Designing a minibinder for an AlkB homologue 8 domain protein

A methionine sits on a helix of the target, with a cluster of lysine and arginine on one side and a mostly nonpolar stretch running into a short loop on the other. The target is the alkylated DNA repair protein AlkB homologue 8 N-terminal domain-containing protein of Ridgeia piscesae, and the binder is a helical chain of 92 residues. Every structure and every change in binding described here is computed, not measured.

Target: MGGIAQVCHAKLLGVTISQDLTWNKHVDNIVKKAGKRLYMLYQLKRAGITQKDLVSVYVSVVRPVLEYACPVWHTNLPRYLSDNIEVIQKRALKCIFPGLGYAEILRRYLDVLTWIR

Starting binder: DDDDEEEELIELLIQAIRLYFRMFDYFDGDGDDDDDDKDELVRSLRELRREVDRIPVKSGPRARQIKEMIKDIIRDAMEFLFDDDDDDDDDD

The predicted pose of the binder on its target:
């Protein structure tokens, strides 16, 4: 029973899979990893890193975590889980562009920043 | 001129941050027992430090600040990789 099928699931890179709580645990791991990186983004902002450079850090450091496991749930992710992931993006963008609303940020920077529309 | 130095420093800053969090990804339970991964991280951090040291700082204090942030990140990562992992008291 725990042979080849369990090994294949355990080899889904960076994805935590269990029989009953696969999506919640996986999204929790993503949110935790992205949250640590979001905290670093806040610290860079406080240190005076410019808005342009904070965008570069976000795209290179934070966004890949959010995109890393998308192939597993891109087609079937429940909306509340995708909302949890989008909260990280929203917080990062508000950190970078504090004077703009999220919708306006997306309109101006959609092609650079978005993995969620 | 200042833009070129600052752009290069920001690229190195991003690399330092990526290596820093790659260290945490390994120790979150996916591969923290793999000595080859640790050696690769150390090698990458040392090379990055050499690249940072090669960039002259003739711009204003912002470029200087970014360079020091990169060095701080590298130092923190190296200390984590080589310190005792028990995090015991610092009474010595």
């Amino acid at each position: 029973m725990g042979g080849i099928a369990q090994v294949c699931h355990a080899k889904l890179l960076g994805v935590t899979i269990s029989q009953d709580l696969t999506w919640n645990k996986h999204v929790d791991n993503i949110v935790k990893k992205a949250g640590k990186r979001l905290y670093m983004l806040y610290q860079l902002k406080r240190a005076g890193i410019t808005q342009k450079d904070l965008v570069s850090v976000y795209v290179s450091v934070v966004r890949p975590v959010l995109e890393y496991a998308c192939p597993v749930w891109h087609t079937n992710l429940p909306r509340y889980l995708s909302d949890n992931i989008e909260v990280i993006q929203k917080r990062a963008l508000k950190c970078i562009f504090p004077g703009l609303g999220y919708a306006e940020i997306l309109r101006r920077y959609l092609d650079v920043l978005t993995w969620i529309r | 001129d200042d833009d070129d130095e600052e752009e290069e420093l920001i690229e190195l800053l991003i690399q330092a941050i990526r290596l820093y969090f790659r260290m945490f990804d390994y120790f979150d339970g996916d591969g923290d027992d793999d000595d080859d991964d640790k050696d690769e991280l150390v090698r990458s951090l040392r090379e990055l430090r050499r690249e940072v040291d090669r960039i002259p700082v003739k711009s204003g204090p912002r470029a200087r600040q970014i360079k020091e942030m990169i060095k701080d990140i590298i130092r923190d990562a190296m200390e984590f990789l080589f310190d005792d992992d028990d995090d015991d008291d610092d009474d010595d």

All substitutions are in the binder, and lie in its first helix unless placed elsewhere. Each mutant is compared with the parent sequence, meaning the best design so far.

1. Q: Verdict on R18Q with F21I? A: Detrimental, by prediction. In the parent, R18 hydrogen-bonds to the backbone of target S60, and F21 lies across target K36, R37 and M40. The mutant cannot be placed reliably on the target. Glutamine has less reach and isoleucine lacks the broad ring, so either could be responsible.

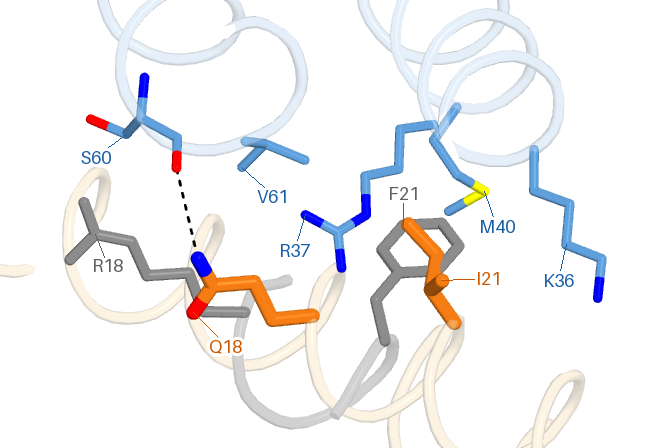
F21I and R18Q near target K36, R37, M40 and S60, with old side chains gray, new ones orange and target residues blue. Throughout, dashed lines are the polar contacts of just the one model drawn; the text goes by what most predictions agree on, which may be fewer bonds.

2. Q: Tell me if L13A with D30G compromises binding. A: Yes, predicted binding is compromised. L13 only grazes target L44 and I49, and D30, in a loop, only grazes target K33, yet the mutant has no dependable binding mode. Such light contacts explain little, though alanine does remove nonpolar bulk beside a nonpolar patch.

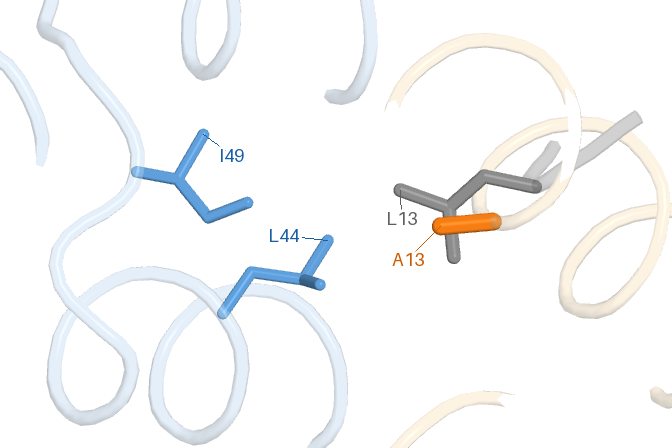
L13A beside target L44 and I49.

3. Q: If I14V and D25S were made, would you call the result a stronger or weaker binder? A: Weaker, as modelled. I14 rests against target S56, V57 and S60, while D25 forms a salt bridge with target R37. Valine is a carbon shorter and serine has no charge, so both contacts are plausibly at risk, and the mutant's position is uncertain.

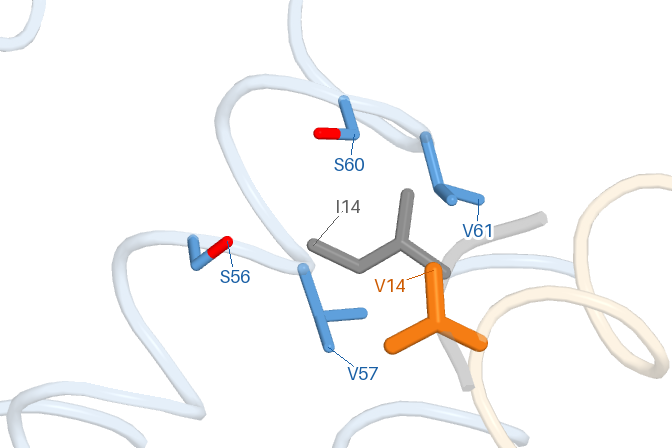
I14V beside target S56, V57, S60 and V61.

4. Q: Should E6L and Y20W go into the affinity-maturation round? A: No; they are predicted to undermine binding. E6 has no lasting contact with the target, whereas Y20 leans on target M40. No convincing complex emerges. The larger tryptophan may fit poorly there, but its effect cannot be separated from that of E6L.

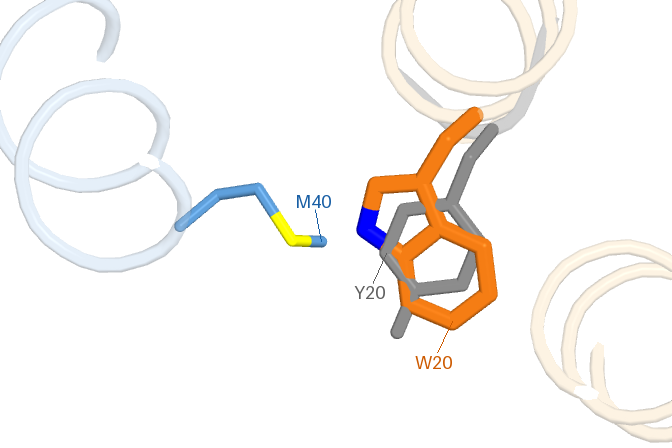
Y20W near target M40, with the mutant overlaid on the parent's pose.

5. Q: Does combining E7R, I17A, R18Q and F21Y sacrifice binding strength? A: Yes, computed strength is sacrificed. E7 merely brushes target K52, but I17 covers target M40 and V61, R18 bonds to target S60, and F21 spans target K36, R37 and M40. The mutant finds no settled placement. Alanine probably leaves a gap over the nonpolar surface, although any of the four changes may contribute.

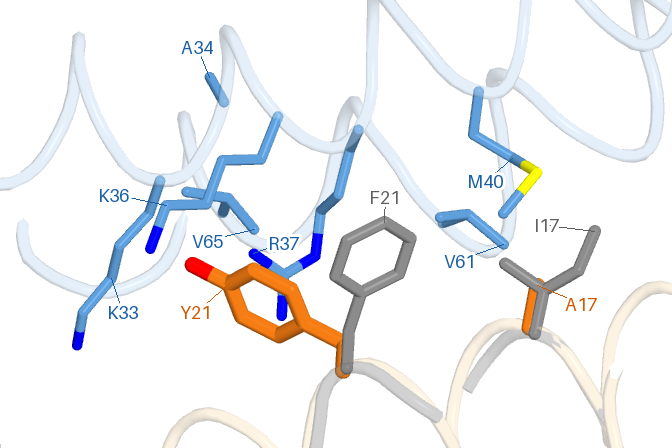
F21Y and I17A near target K36, R37, M40 and V61, overlaid on the parent's pose.

6. Q: Could E6N, I10N, I14N and Y20F cost the binder some of its grip on the target? A: Yes, the modelled grip loosens. E6 makes no steady contact, I10 touches target D53, I14 meets target S56, V57 and S60, and Y20 meets target M40. The mutant's docking is unresolved. Replacing two isoleucines with asparagine, which is polar and poor at forming helices, is a possible cause.

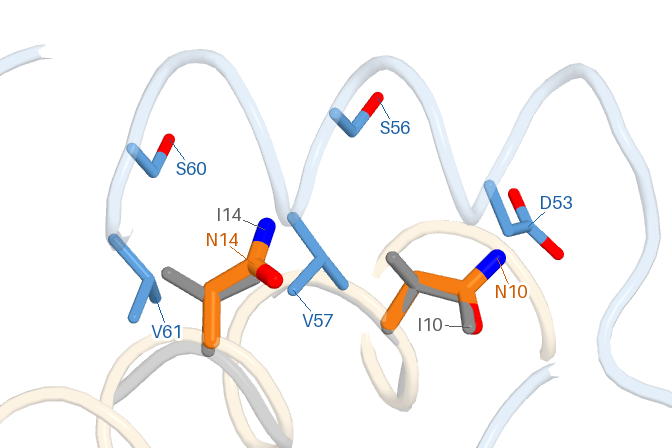
I14N and I10N near target D53, S56, V57 and S60, overlaid on the parent's pose.

7. Q: Verdict on I10L with I14P? A: Detrimental in the prediction. Leucine changes the shape offered to target D53, and proline replaces the side chain that lies along target S56, V57 and S60. No trustworthy pose results. Proline lacks the backbone NH that a helix needs, making it the likelier culprit.

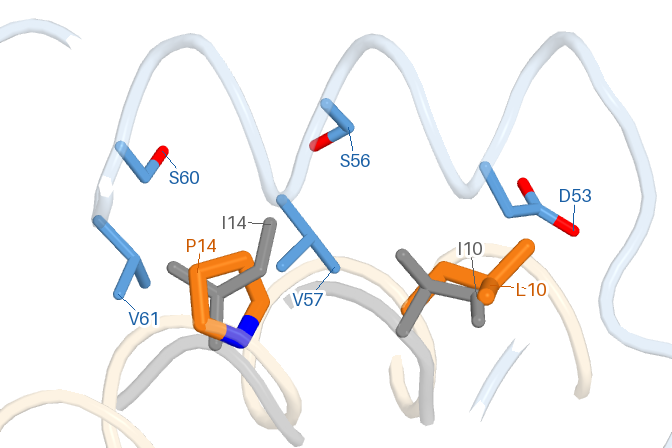
I14P and I10L beside target D53, S56, V57 and S60.

8. Q: Tell me if I10K, E11Q, L13F and I17V together compromise binding. A: They don't; they strengthen predicted binding, and the binder shifts on the target. K10 leaves target D53 for the G48–I49 loop, hydrogen-bonding to the G48 backbone. Q11 bonds to target D53, which would tend to repel the old glutamate. F13 settles against target Q43, L44 and A47, where leucine made only slight contact with L44 and I49. V17 keeps target M40 and trades V61 for L44.

Unchanged residues move too: I14 gives up target S56 for I49 and D53, R18 gains a bond to target S56, and M69 in the third helix loses target L44 and A47. The larger ring at 13 and smaller side chain at 17 may complement each other, but no single change can take the credit. This mutant becomes the parent sequence.

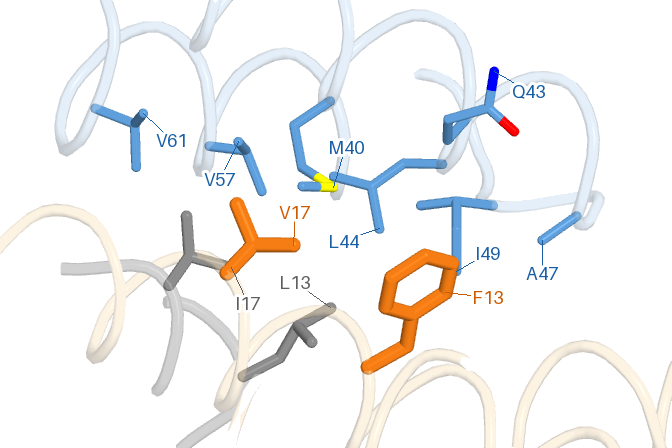
I17V and L13F among target M40, Q43, L44, A47 and I49.

9. Q: If K10N and F21E were made, would the binder be stronger or weaker? A: Much weaker, by computation. K10 holds the target's G48–I49 loop, and F21 now covers target V61 as well as K36, R37 and M40. The mutant has no credible placement. Asparagine may be too short for the loop, and glutamate, despite the positive charges nearby, is a poor partner for methionine and valine.

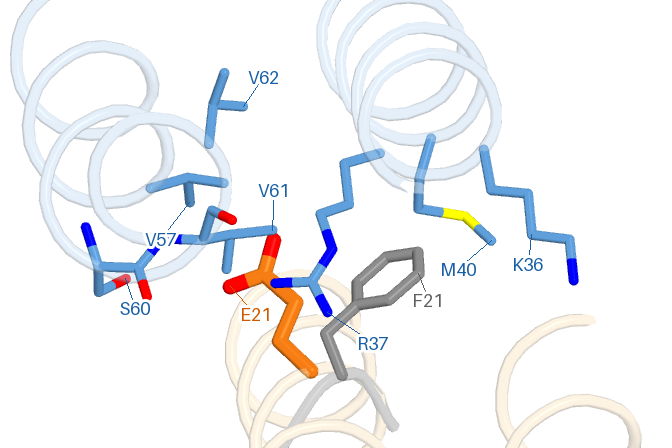
F21E near target K36, R37, M40 and V61, overlaid on the parent's pose.

10. Q: Should K10Y, I14G, R62Y and I66M go forward to affinity maturation? A: No; they are expected to undermine binding severely. K10 engages the target loop, I14 touches target I49, D53 and V57, and R62 and I66, in the third helix, both meet target A47. No reliable complex remains. Glycine removes a whole side chain and tends to destabilize helices, but the blame may be shared.

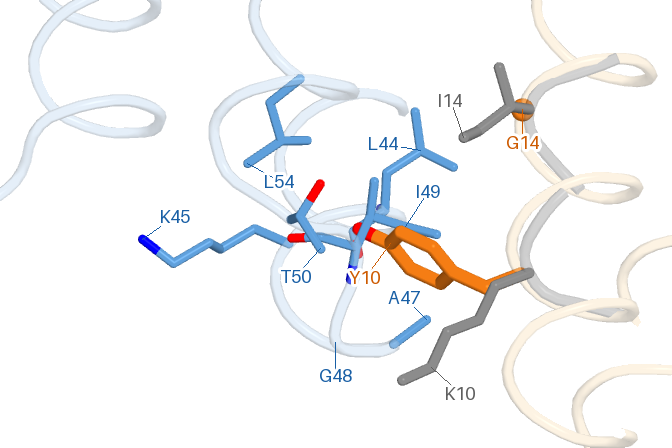
K10Y and I14G near target A47, G48, I49 and T50, overlaid on the parent's pose.

11. Q: Does R62W sacrifice binding strength? A: Yes, predicted strength falls. In the third helix, R62 rests against target A47. Tryptophan keeps that contact and adds a hydrogen bond to the A47 backbone, so the contacts do not explain the loss. An extra bond is no guarantee of a better design.

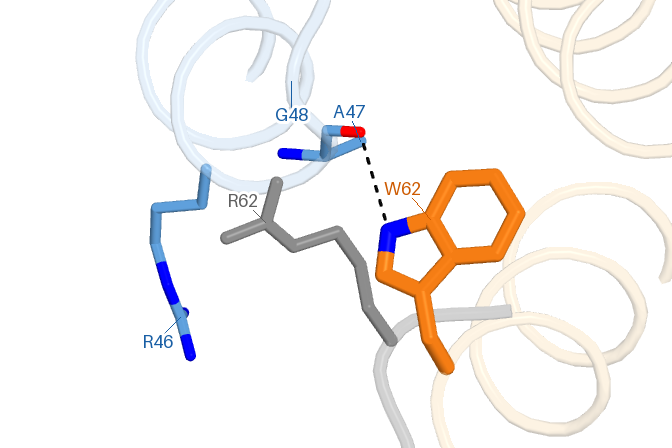
R62W beside target R46, A47 and G48.

12. Q: Could R18L with L41M cost the binder some of its grip? A: No, the computed grip tightens. R18 hydrogen-bonds to target S56 and S60, whereas L18 just skims target S60 and V61. Position 41, in the second helix, has no steady target contact before or after. The contacts alone do not account for the gain; leucine may support the helix and be cheaper to shield from water than arginine, or M41 may act through the fold. Both substitutions enter the parent sequence.

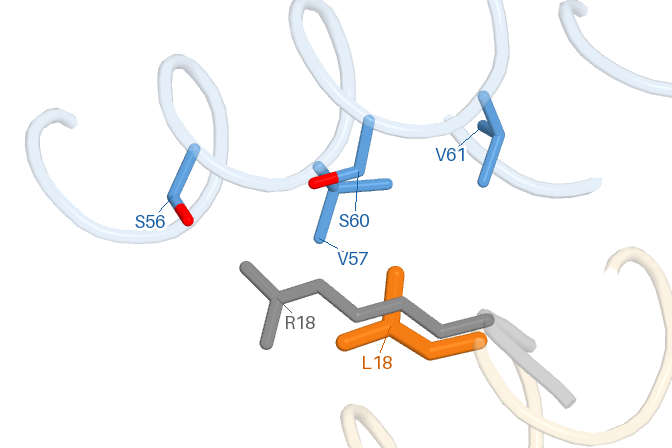
R18L beside target S56, V57, S60 and V61.

13. Q: Verdict on I14V with V17I? A: Strongly detrimental, as predicted. V14 loses the contacts that isoleucine makes with target I49 and D53 and only brushes target V57. I17 touches target M40 and L44, just as valine does. The visible loss is therefore at 14, though the extra carbon at 17 could also disturb the fit.

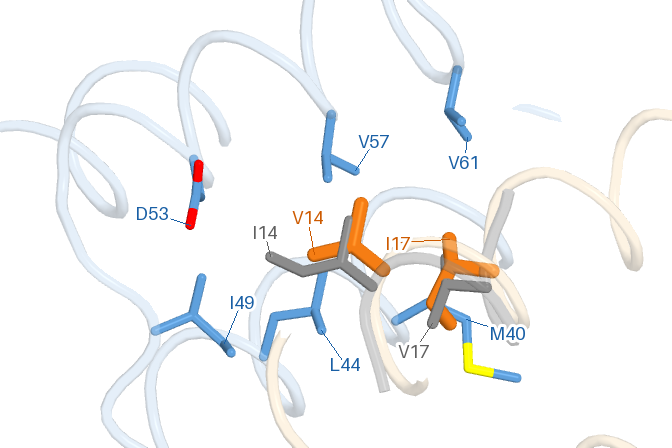
V17I and I14V among target M40, L44, I49, D53 and V57.

14. Q: Tell me if V17I, L18Q, F24L and D25A compromise binding. A: Yes, modelled binding is badly compromised. V17 sits on target M40 and L44, L18 lightly touches target S60 and V61, F24 grazes target K36, and D25 pairs with target R37. The mutant cannot be positioned with confidence. Alanine cannot form that salt bridge, which is one plausible cost among several.

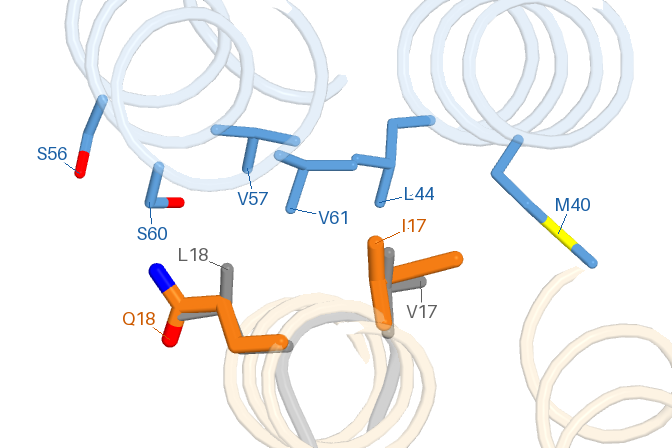
V17I and L18Q near target M40, L44, S60 and V61.

15. Q: If K10L and L18A were made, would you call the binder stronger or weaker? A: Far weaker in the prediction. K10 lies along target G48 and I49, L18 sits lightly by target S60 and V61, and the mutant has no well-defined pose. Leucine lacks lysine's length and charged tip, which may suit an exposed loop backbone, while alanine removes most of the side chain at 18.

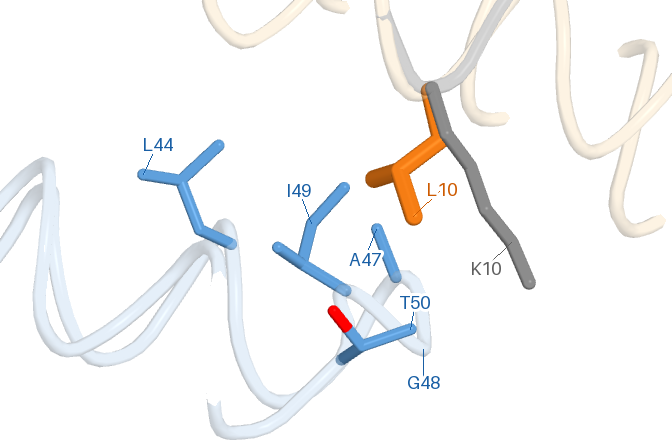
K10L near target A47, G48 and I49, overlaid on the parent's pose.

16. Q: Should F24E go into the affinity-maturation round? A: Yes; it is predicted to boost binding. Phenylalanine hardly reaches target K36, but glutamate forms salt bridges with both K36 and R37, and the neighbouring binder residue D25 gains one with target K33. As the only substitution, F24E earns the credit, most likely because it brings a negative charge to a positive patch. It joins the parent sequence.

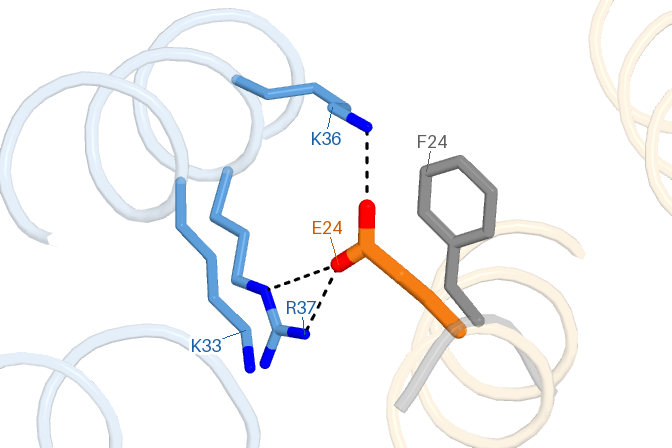
F24E facing target K33, K36 and R37.

17. Q: Does the set K10V, F13Y, I14V and D25T sacrifice binding strength? A: Yes, much of the predicted strength is lost. All four sit at the interface: K10 on the target loop, F13 on target Q43, L44 and A47, I14 on target I49 and D53, and D25 paired with target K33 and R37. The mutant's binding mode is unclear. Two side chains shorten, the ring gains a polar hydroxyl and a salt-bridging charge disappears, so no one cause stands out.

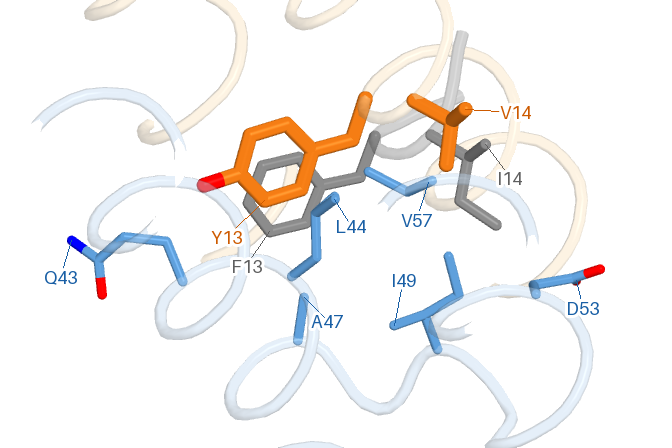
F13Y and I14V near target Q43, L44, A47, I49 and D53.

18. Q: Could L18T with E24W cost the binder some grip? A: Yes, the expected grip loosens. T18 skims target S60 and V61 much as leucine does, and binder I14 picks up target V57. However, W24 only brushes target K36 and R37, replacing the salt bridges to both, and D25 loses its bridge to target K33. This mirrors the previous gain at 24 and points to the lost charge, although threonine may add a cost.

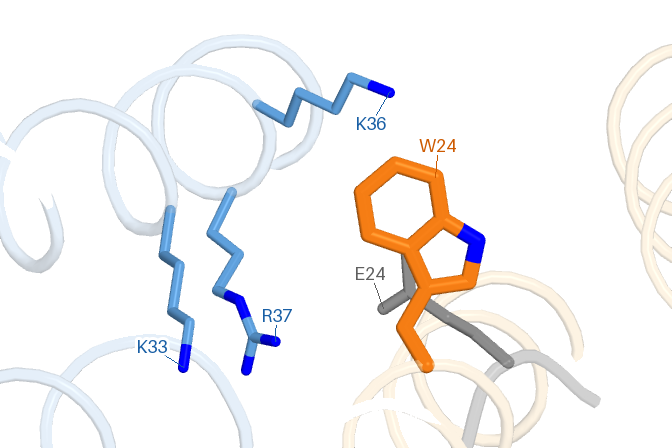
E24W facing target K33, K36 and R37.

19. Q: Verdict on K10R, F21Y, D25E and I73F? A: Strongly detrimental, by computation. R10 keeps target G48 and I49, and F73, in the third helix, keeps target M40. Y21 retains target R37, M40 and V61 but loses K36. E25 only grazes target K33 and R37, where aspartate forms salt bridges, and binder E24 loses its bridge to target K36. The charged patch seems to need the right geometry as well as the right charge, though these four effects are not separable.

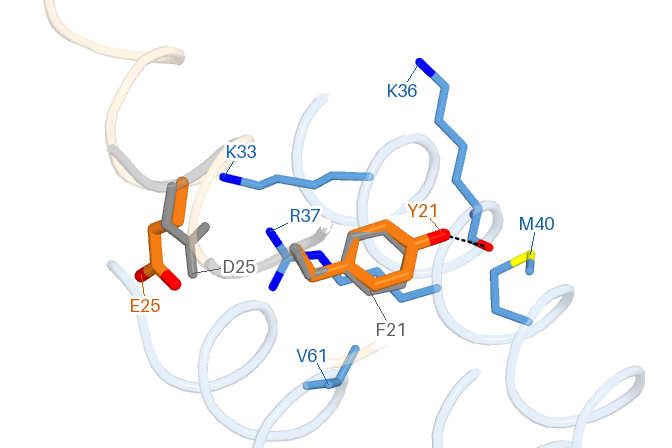
F21Y and D25E among target K33, K36, R37, M40 and V61.

The best design is the parent sequence produced by mutant 16, carrying I10K, E11Q, L13F, I17V, R18L, F24E and L41M. It is predicted to bind far better than the starting binder, with a confidently modelled interface.

Final binder: DDDDEEEELKQLFIQAVLLYFRMEDYFDGDGDDDDDDKDEMVRSLRELRREVDRIPVKSGPRARQIKEMIKDIIRDAMEFLFDDDDDDDDDD

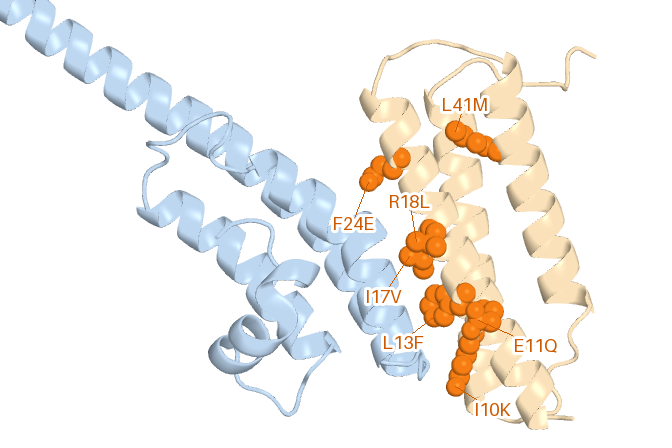
The final complex, with the target pale blue, the binder pale orange and side chains that differ from the start as orange spheres.

The predictions favor a binder whose first helix carries both nonpolar and acidic contacts. For the nonpolar surface they favor F13 against target Q43, L44 and A47, I14 against target I49 and D53, the small V17 against target M40 and L44, and F21 across target K36, R37, M40 and V61. K10 lies along the target's G48–I49 loop, and Y20 meets target K36. From the third helix, R62 and I66 touch target A47, M69 touches target Q43, and I73 touches target M40.

Opposite target K33, K36 and R37, the predictions favor carboxylates at binder positions 24, 25 and 28, with E24 the one gain traced to a single substitution. They disfavor an aromatic ring at 24 and tryptophan at 62. Every mutant that replaces I14, F21 or D25, or the lysine once present at 10, also fares worse, even with similar side chains. Those changes always come with others, so they suggest keeping these residues without showing that each is essential.